The surface this binder covers is a stretch of helices on a Pneumocystis protein containing a proteasome activator PA28 C-terminal domain. It is largely nonpolar, with polar and charged side chains around it.

Target sequence: MDQFKKALVQQIRLRLAETWLSRVCTLTTWLDELASEYVTDDIDQSPLQSTDDFLTTDAGHSKKRRILNTPSNDISPTLSVLKTGQARVKRECFLVLRACDETRILVNLRFPDTPSHTLKVLEDVLSELSQVQTACTTIRASISQYALSRAKALRKTSTVGLSDFAAAAGASAVLEIDEEAVFHLFQHLAQLRNIYVVLYTLLQKHRVLLGL

Starting minibinder: SEEEREERREERREQRKQLRKLLKVIFLLGKNSDDDAAAALESDDDDVDADDLEKLVKAAEGRKSKNPKRRRLLRMMMEVANEQLRELAAADDD

The binder's first helix lies along target Ala17 to Thr28, and its fourth along target Arg193 to Gln204. Every structure and binding outcome here comes from computation, not experiment. Replacements are always in the binder, and each candidate is compared with the template, the best design so far.

## Candidate 1

Problem: What do Gln18Pro and Val25Phe do in the first helix?

Solution: Computed binding drops steeply, with no reliable pose. Gln18 hydrogen-bonds to the backbone of target Ala17, and Val25 rests on target Leu21 and Val24. Proline may disrupt the helix, and phenylalanine may not fit.

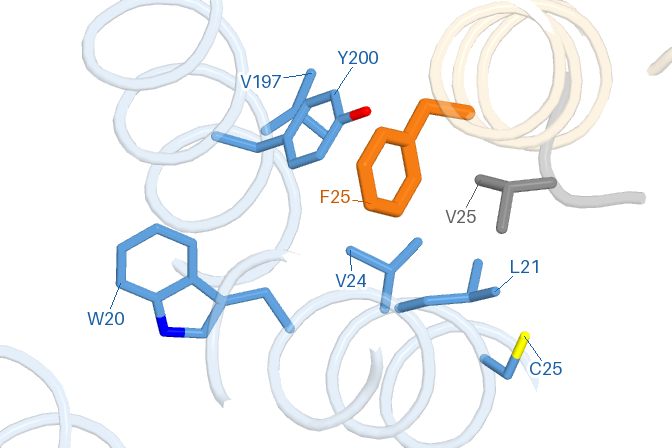
Val25Phe near target Leu21 and Val24, with the old side chain gray, the new orange and target residues blue. Here and below, any dashes link polar atoms that lie close in one sampled model; the description keeps to bonds found in a majority of the models.

## Candidate 2

Problem: How does first-helix Leu29Phe fare alongside Asn67Tyr in a loop?

Solution: The pair is predicted to be very harmful, leaving the placement uncertain. Leu29 only grazes target Thr28 and Arg193, and Asn67 target Asp53, so lost contacts explain little.

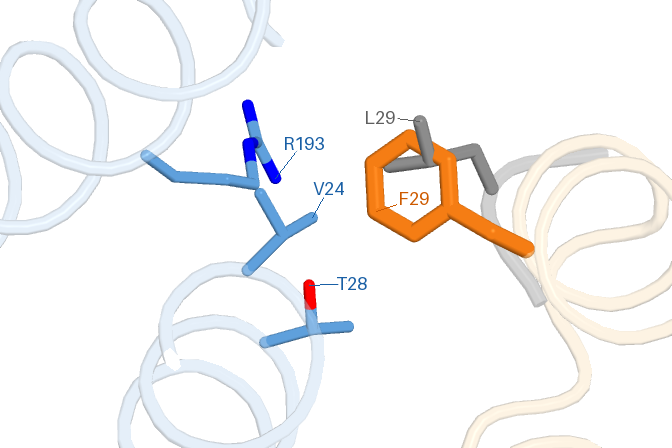
Leu29Phe overlaid on the earlier pose, near target Val24, Thr28 and Arg193.

## Candidate 3

Problem: What follows from Val25Lys and Leu28Phe?

Solution: Affinity is expected to fall sharply, and no convincing complex forms. Lysine would put a charge against nonpolar target Leu21 and Val24, while phenylalanine may crowd target Cys25 and Thr28, where Leu28 sits.

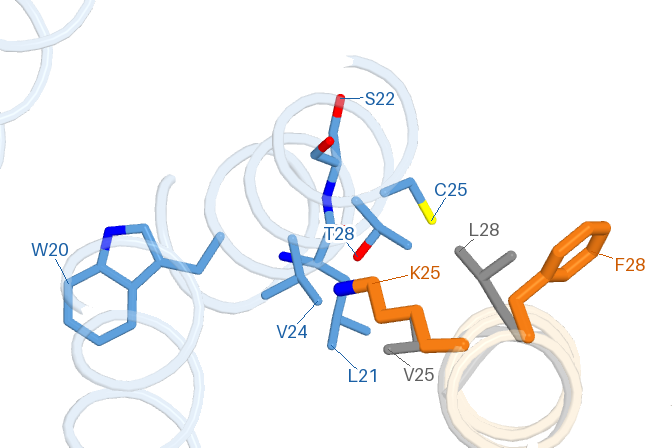
Val25Lys and Leu28Phe overlaid on the earlier pose, near target Leu21, Val24, Cys25 and Thr28.

## Candidate 4

Problem: What about Lys31Asp, Lys58Glu, Lys69Gln and Leu73Asn together?

Solution: Computed binding goes far down, without a dependable pose. Of these, only fourth-helix Leu73 makes firm contact, with target Asn194 and Val197. Losing three lysines also shifts the charge considerably, so the cause is unclear.

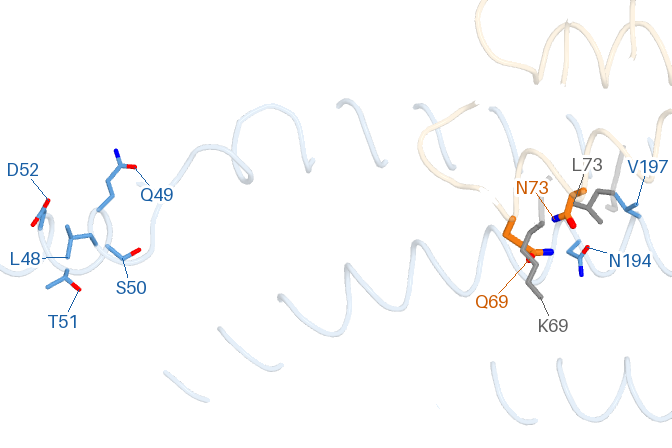
Leu73Asn and Lys69Gln near target Asp52, Asn194 and Val197.

## Candidate 5

Problem: What happens with Lys17Arg in the first helix and Met77Leu in the fourth?

Solution: They are expected to enhance affinity, and this becomes the template. Arg17 forms a salt bridge with target Glu18, where lysine had no steady partner. Leu77 keeps methionine's contact with target Val197 and adds Tyr200. The pose shifts, and binder Arg70 pairs with target Asp32. Either replacement could be responsible.

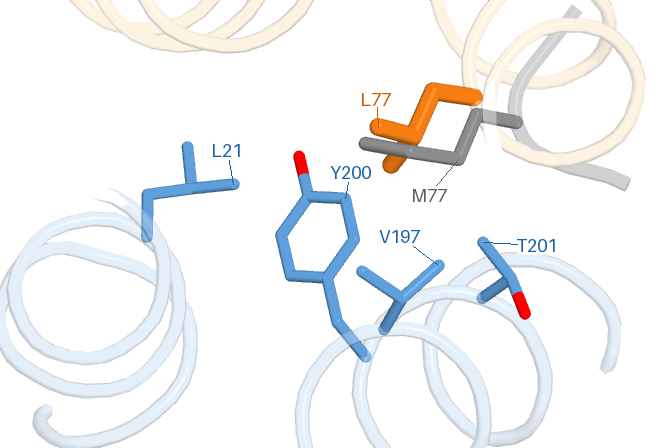
Met77Leu near target Val197 and Tyr200.

## Candidate 6

Problem: How do Val25Tyr and Leu28Tyr perform?

Solution: The predicted harm is large. The tyrosines gain hydrogen bonds to target Thr28 and Thr29, respectively, but position 25 loses target Leu21. Hydrogen bonds apparently cannot compensate for bulky rings here.

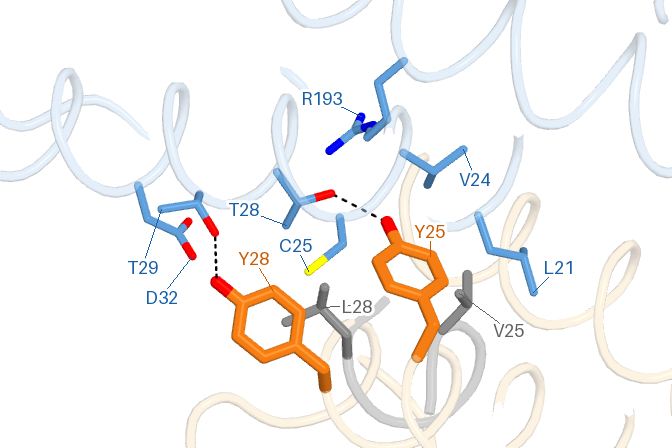
Val25Tyr and Leu28Tyr near target Leu21, Cys25, Thr28 and Thr29.

## Candidate 7

Problem: What do Arg72Tyr, Leu77Glu, Gln84Val and Glu87Lys do in the fourth helix?

Solution: They are expected to reduce affinity greatly, and the pose becomes unreliable. Glutamate would bury a charge against target Val197 and Tyr200, and lysine would face target Arg207, Glu87's salt-bridge partner. Both are plausible causes.

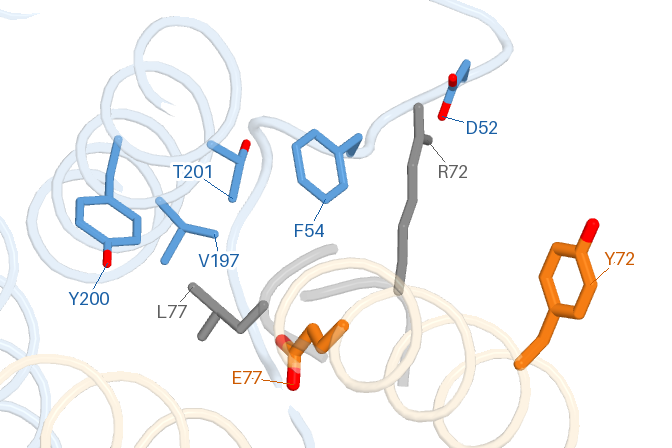
Leu77Glu and Arg72Tyr overlaid on the earlier pose, near target Phe54, Val197 and Tyr200.

## Candidate 8

Problem: What is the effect of Gln18Trp with Arg72Glu?

Solution: Computed binding goes down. Trp18 reaches target Leu16, Gln204 and Arg207 but loses glutamine's hydrogen bond to Ala17. Glu72 gives up arginine's contact with target Phe54, and the pose moves. Touching more residues need not mean fitting better.

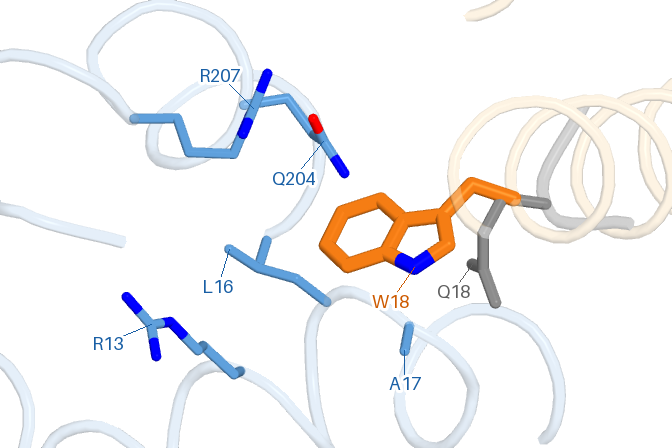
Gln18Trp near target Leu16, Ala17, Gln204 and Arg207.

## Candidate 9

Problem: Where do Lys21Glu, Leu22Phe, Leu73Ile and Glu87Tyr lead?

Solution: The set is predicted to be strongly harmful, with no trustworthy placement. Glu21 may repel target Glu18, which lysine attracted, and Tyr87 cannot form the salt bridge to target Arg207. Reshaping both leucines may also disturb packing on target Leu21 and Val197.

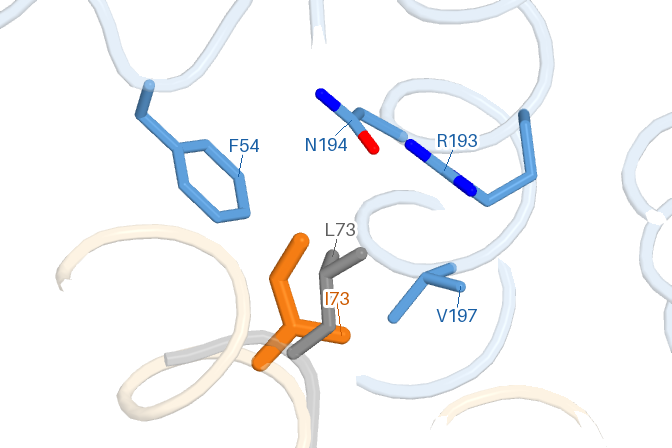
Leu73Ile overlaid on the earlier pose, near target Phe54, Asn194 and Val197.

## Candidate 10

Problem: What do Lys21Asn and Leu73Asn change?

Solution: They are predicted to be harmless, and the template stays. Asn21 loses lysine's bonds to target Ala17 and Glu18. Asn73 loses target Phe54 but still touches Val197 and hydrogen-bonds to Asn194, so this site seems to accept a small polar group.

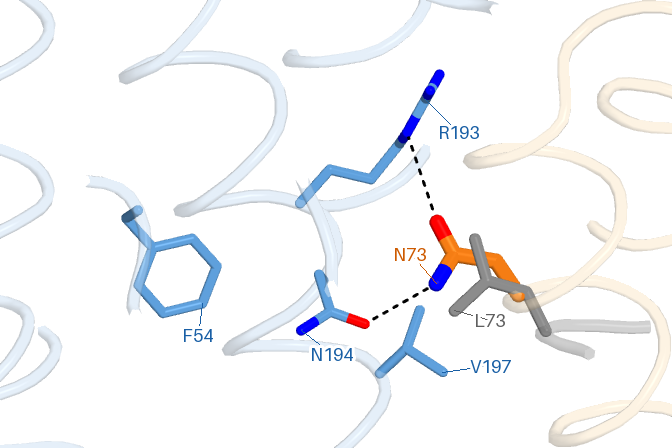
Leu73Asn near target Phe54, Asn194 and Val197.

## Candidate 11

Problem: And Lys21Asn with the loop replacement Asn32Gly?

Solution: Computed binding goes up, and both are carried forward. The contacts do not explain it: Asn21 merely brushes target Ala17 and Leu21, position 32 has no steady contact either way, and salt bridges to target Asp32 disappear. Glycine might relax the loop.

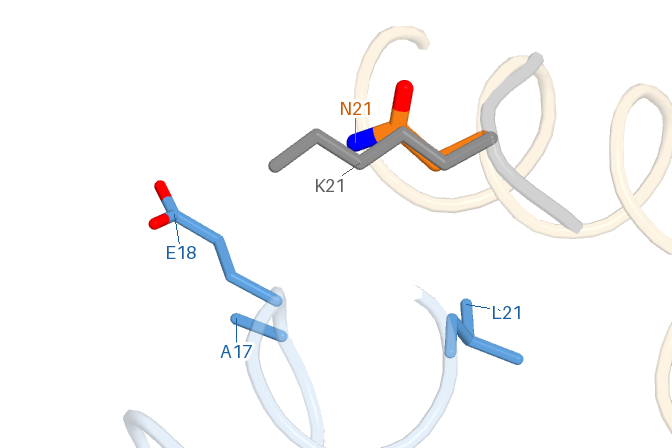
Lys21Asn near target Ala17, Glu18 and Leu21.

## Candidate 12

Problem: How do Leu29Ile and Arg72Trp fare?

Solution: Affinity is expected to decline. Ile29 remains in light contact with target Val24 and Thr28. Trp72 trades arginine's packing on target Phe54 for a glancing touch on Val198, perhaps the costlier change.

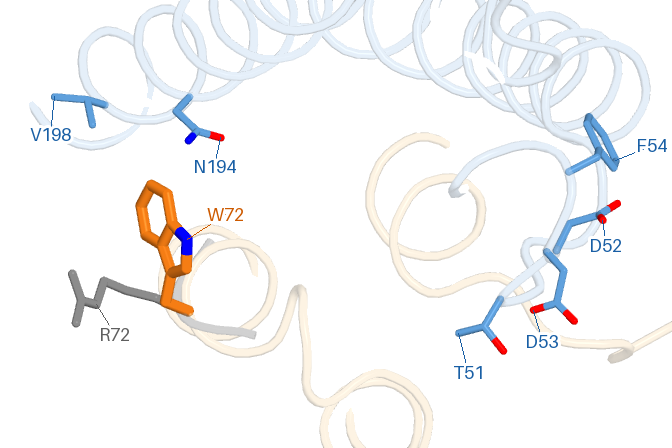
Arg72Trp near target Phe54 and Val198.

## Candidate 13

Problem: What comes of Glu14Leu and Arg17Ser in the first helix?

Solution: Computed binding barely moves, and neither is kept. Neither new residue holds a contact, so the salt bridge to target Glu18 goes. Binder Arg70 regains target Asp32, possibly offsetting that loss.

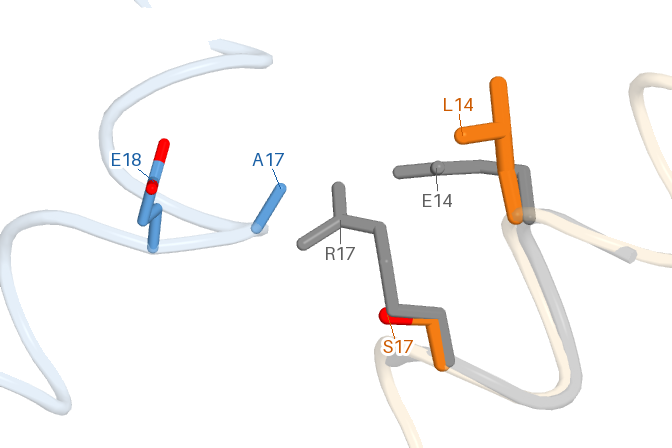
Arg17Ser and Glu14Leu near target Ala17 and Glu18.

## Candidate 14

Problem: What happens with Arg20Lys, Val25Ala, Leu28Val and Lys69Gln?

Solution: The combination is predicted to be helpful and becomes the template. Ala25 keeps target Leu21, Val28 keeps target Cys25 and Thr28, and position 20 stays off the interface. Gln69 hydrogen-bonds to target Asn194, where lysine only skimmed other residues. Binder Asn21, Leu29 and Arg70 gain contacts with target Ala17, Val24 and Asp32, respectively. Smaller side chains may let the first helix settle, though no replacement is isolated.

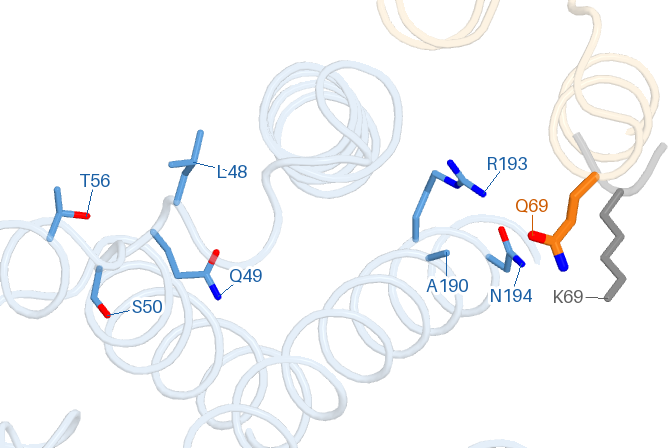
Lys69Gln near target Ser50, Thr56 and Asn194.

## Candidate 15

Problem: What do Gln18Thr and Leu73Asn do to this template?

Solution: Affinity is expected to stay similar, so the template stands. Thr18 loosens contact with target Ala17, and Asn73 keeps only Val197. Binder Gln69 switches its hydrogen bond from target Asn194 to Arg193, perhaps compensating.

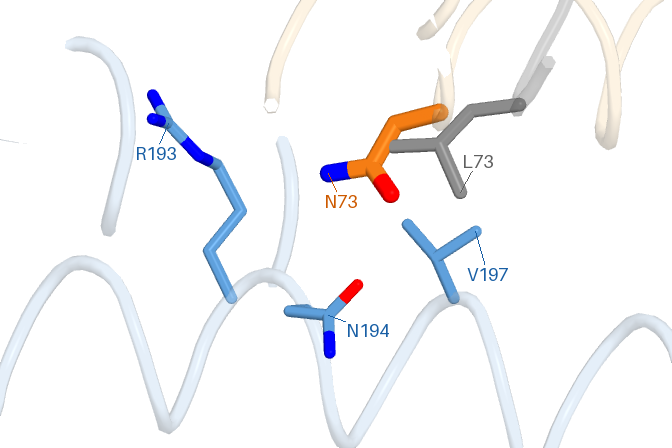
Leu73Asn near target Arg193, Asn194 and Val197.

## Candidate 16

Problem: What if Leu73Asn comes with Asp93Ala, near the binder's C-terminus?

Solution: Computed binding holds level, and neither is adopted. Position 93 has no steady contact. Asn73 touches target Val197 and hydrogen-bonds to Asn194, apparently a fair exchange for leucine's broader packing.

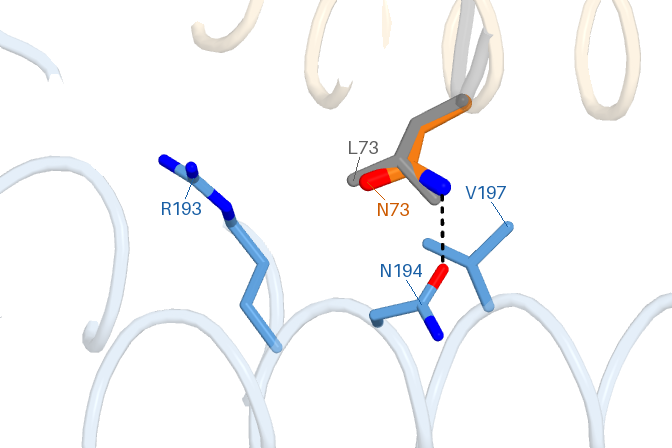
Leu73Asn near target Arg193, Asn194 and Val197, with the old binder overlaid on the new pose.

## Candidate 17

Problem: What results from Gln18Leu, Leu22Met, Leu73Phe and Glu87Asp?

Solution: A large loss of affinity is predicted. Leu18 still touches target Ala17, but Met22 loses target Tyr200, and the shorter Asp87 misses target Arg207. Phe73 leaves target Arg193 and Asn194 for Leu21 and Tyr200, and may drive the accompanying shift in pose.

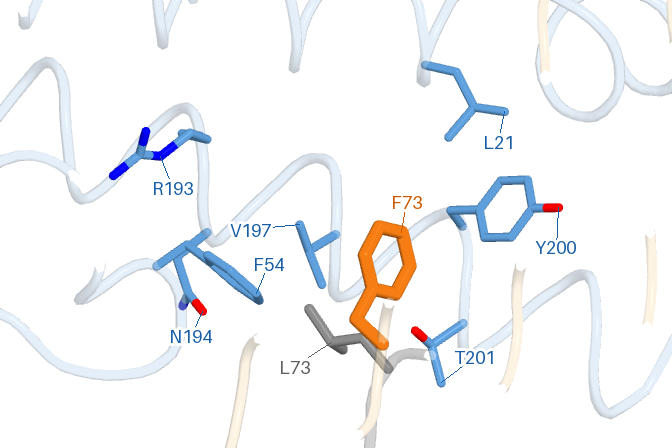
Leu73Phe near target Leu21, Val197 and Tyr200.

## What the target wants

The best design is candidate 14, with computed binding far above the start and a confidently modelled interface.

Final sequence: SEEEREERREERREQRRQLKNLLKAIFVLGKGSDDDAAAALESDDDDVDADDLEKLVKAAEGRKSKNPQRRRLLRMLMEVANEQLRELAAADDD

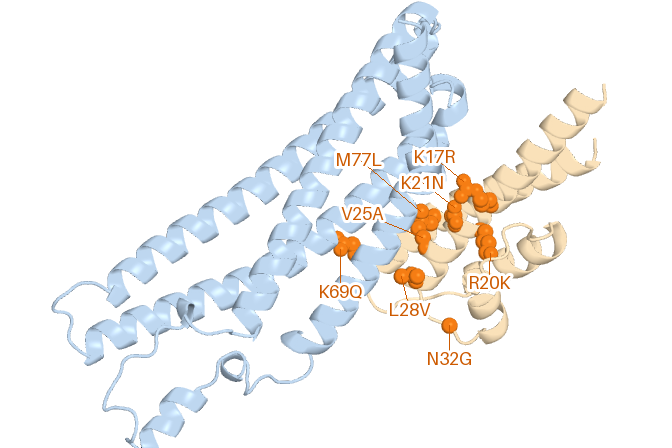
The final complex, with the target pale blue, the binder pale orange and side chains that differ from the start as orange spheres.

The predictions favor compact nonpolar side chains at the center. Binder Leu22, Ala25, Val28 and Leu29 cover target Leu21, Val24, Cys25 and Thr28, while Leu73, Met76, Leu77 and Val80 cover the patch around target Val197, Tyr200 and Thr201. Position 73 also tolerates asparagine.

Around this core, the favored design pairs binder Arg17, Arg70 and Glu87 with target Glu18, Asp32 and Arg207, although Arg17 appears dispensable. Binder Asn21 and Gln69 hydrogen-bond to target Ala17 and Asn194.

The predictions disfavor candidates with aromatic rings at binder positions 18, 22, 25, 28, 29, 72 or 73, charges at 25 or 77, or replacements of Glu87. All of these came with other changes, so each warning is an inference.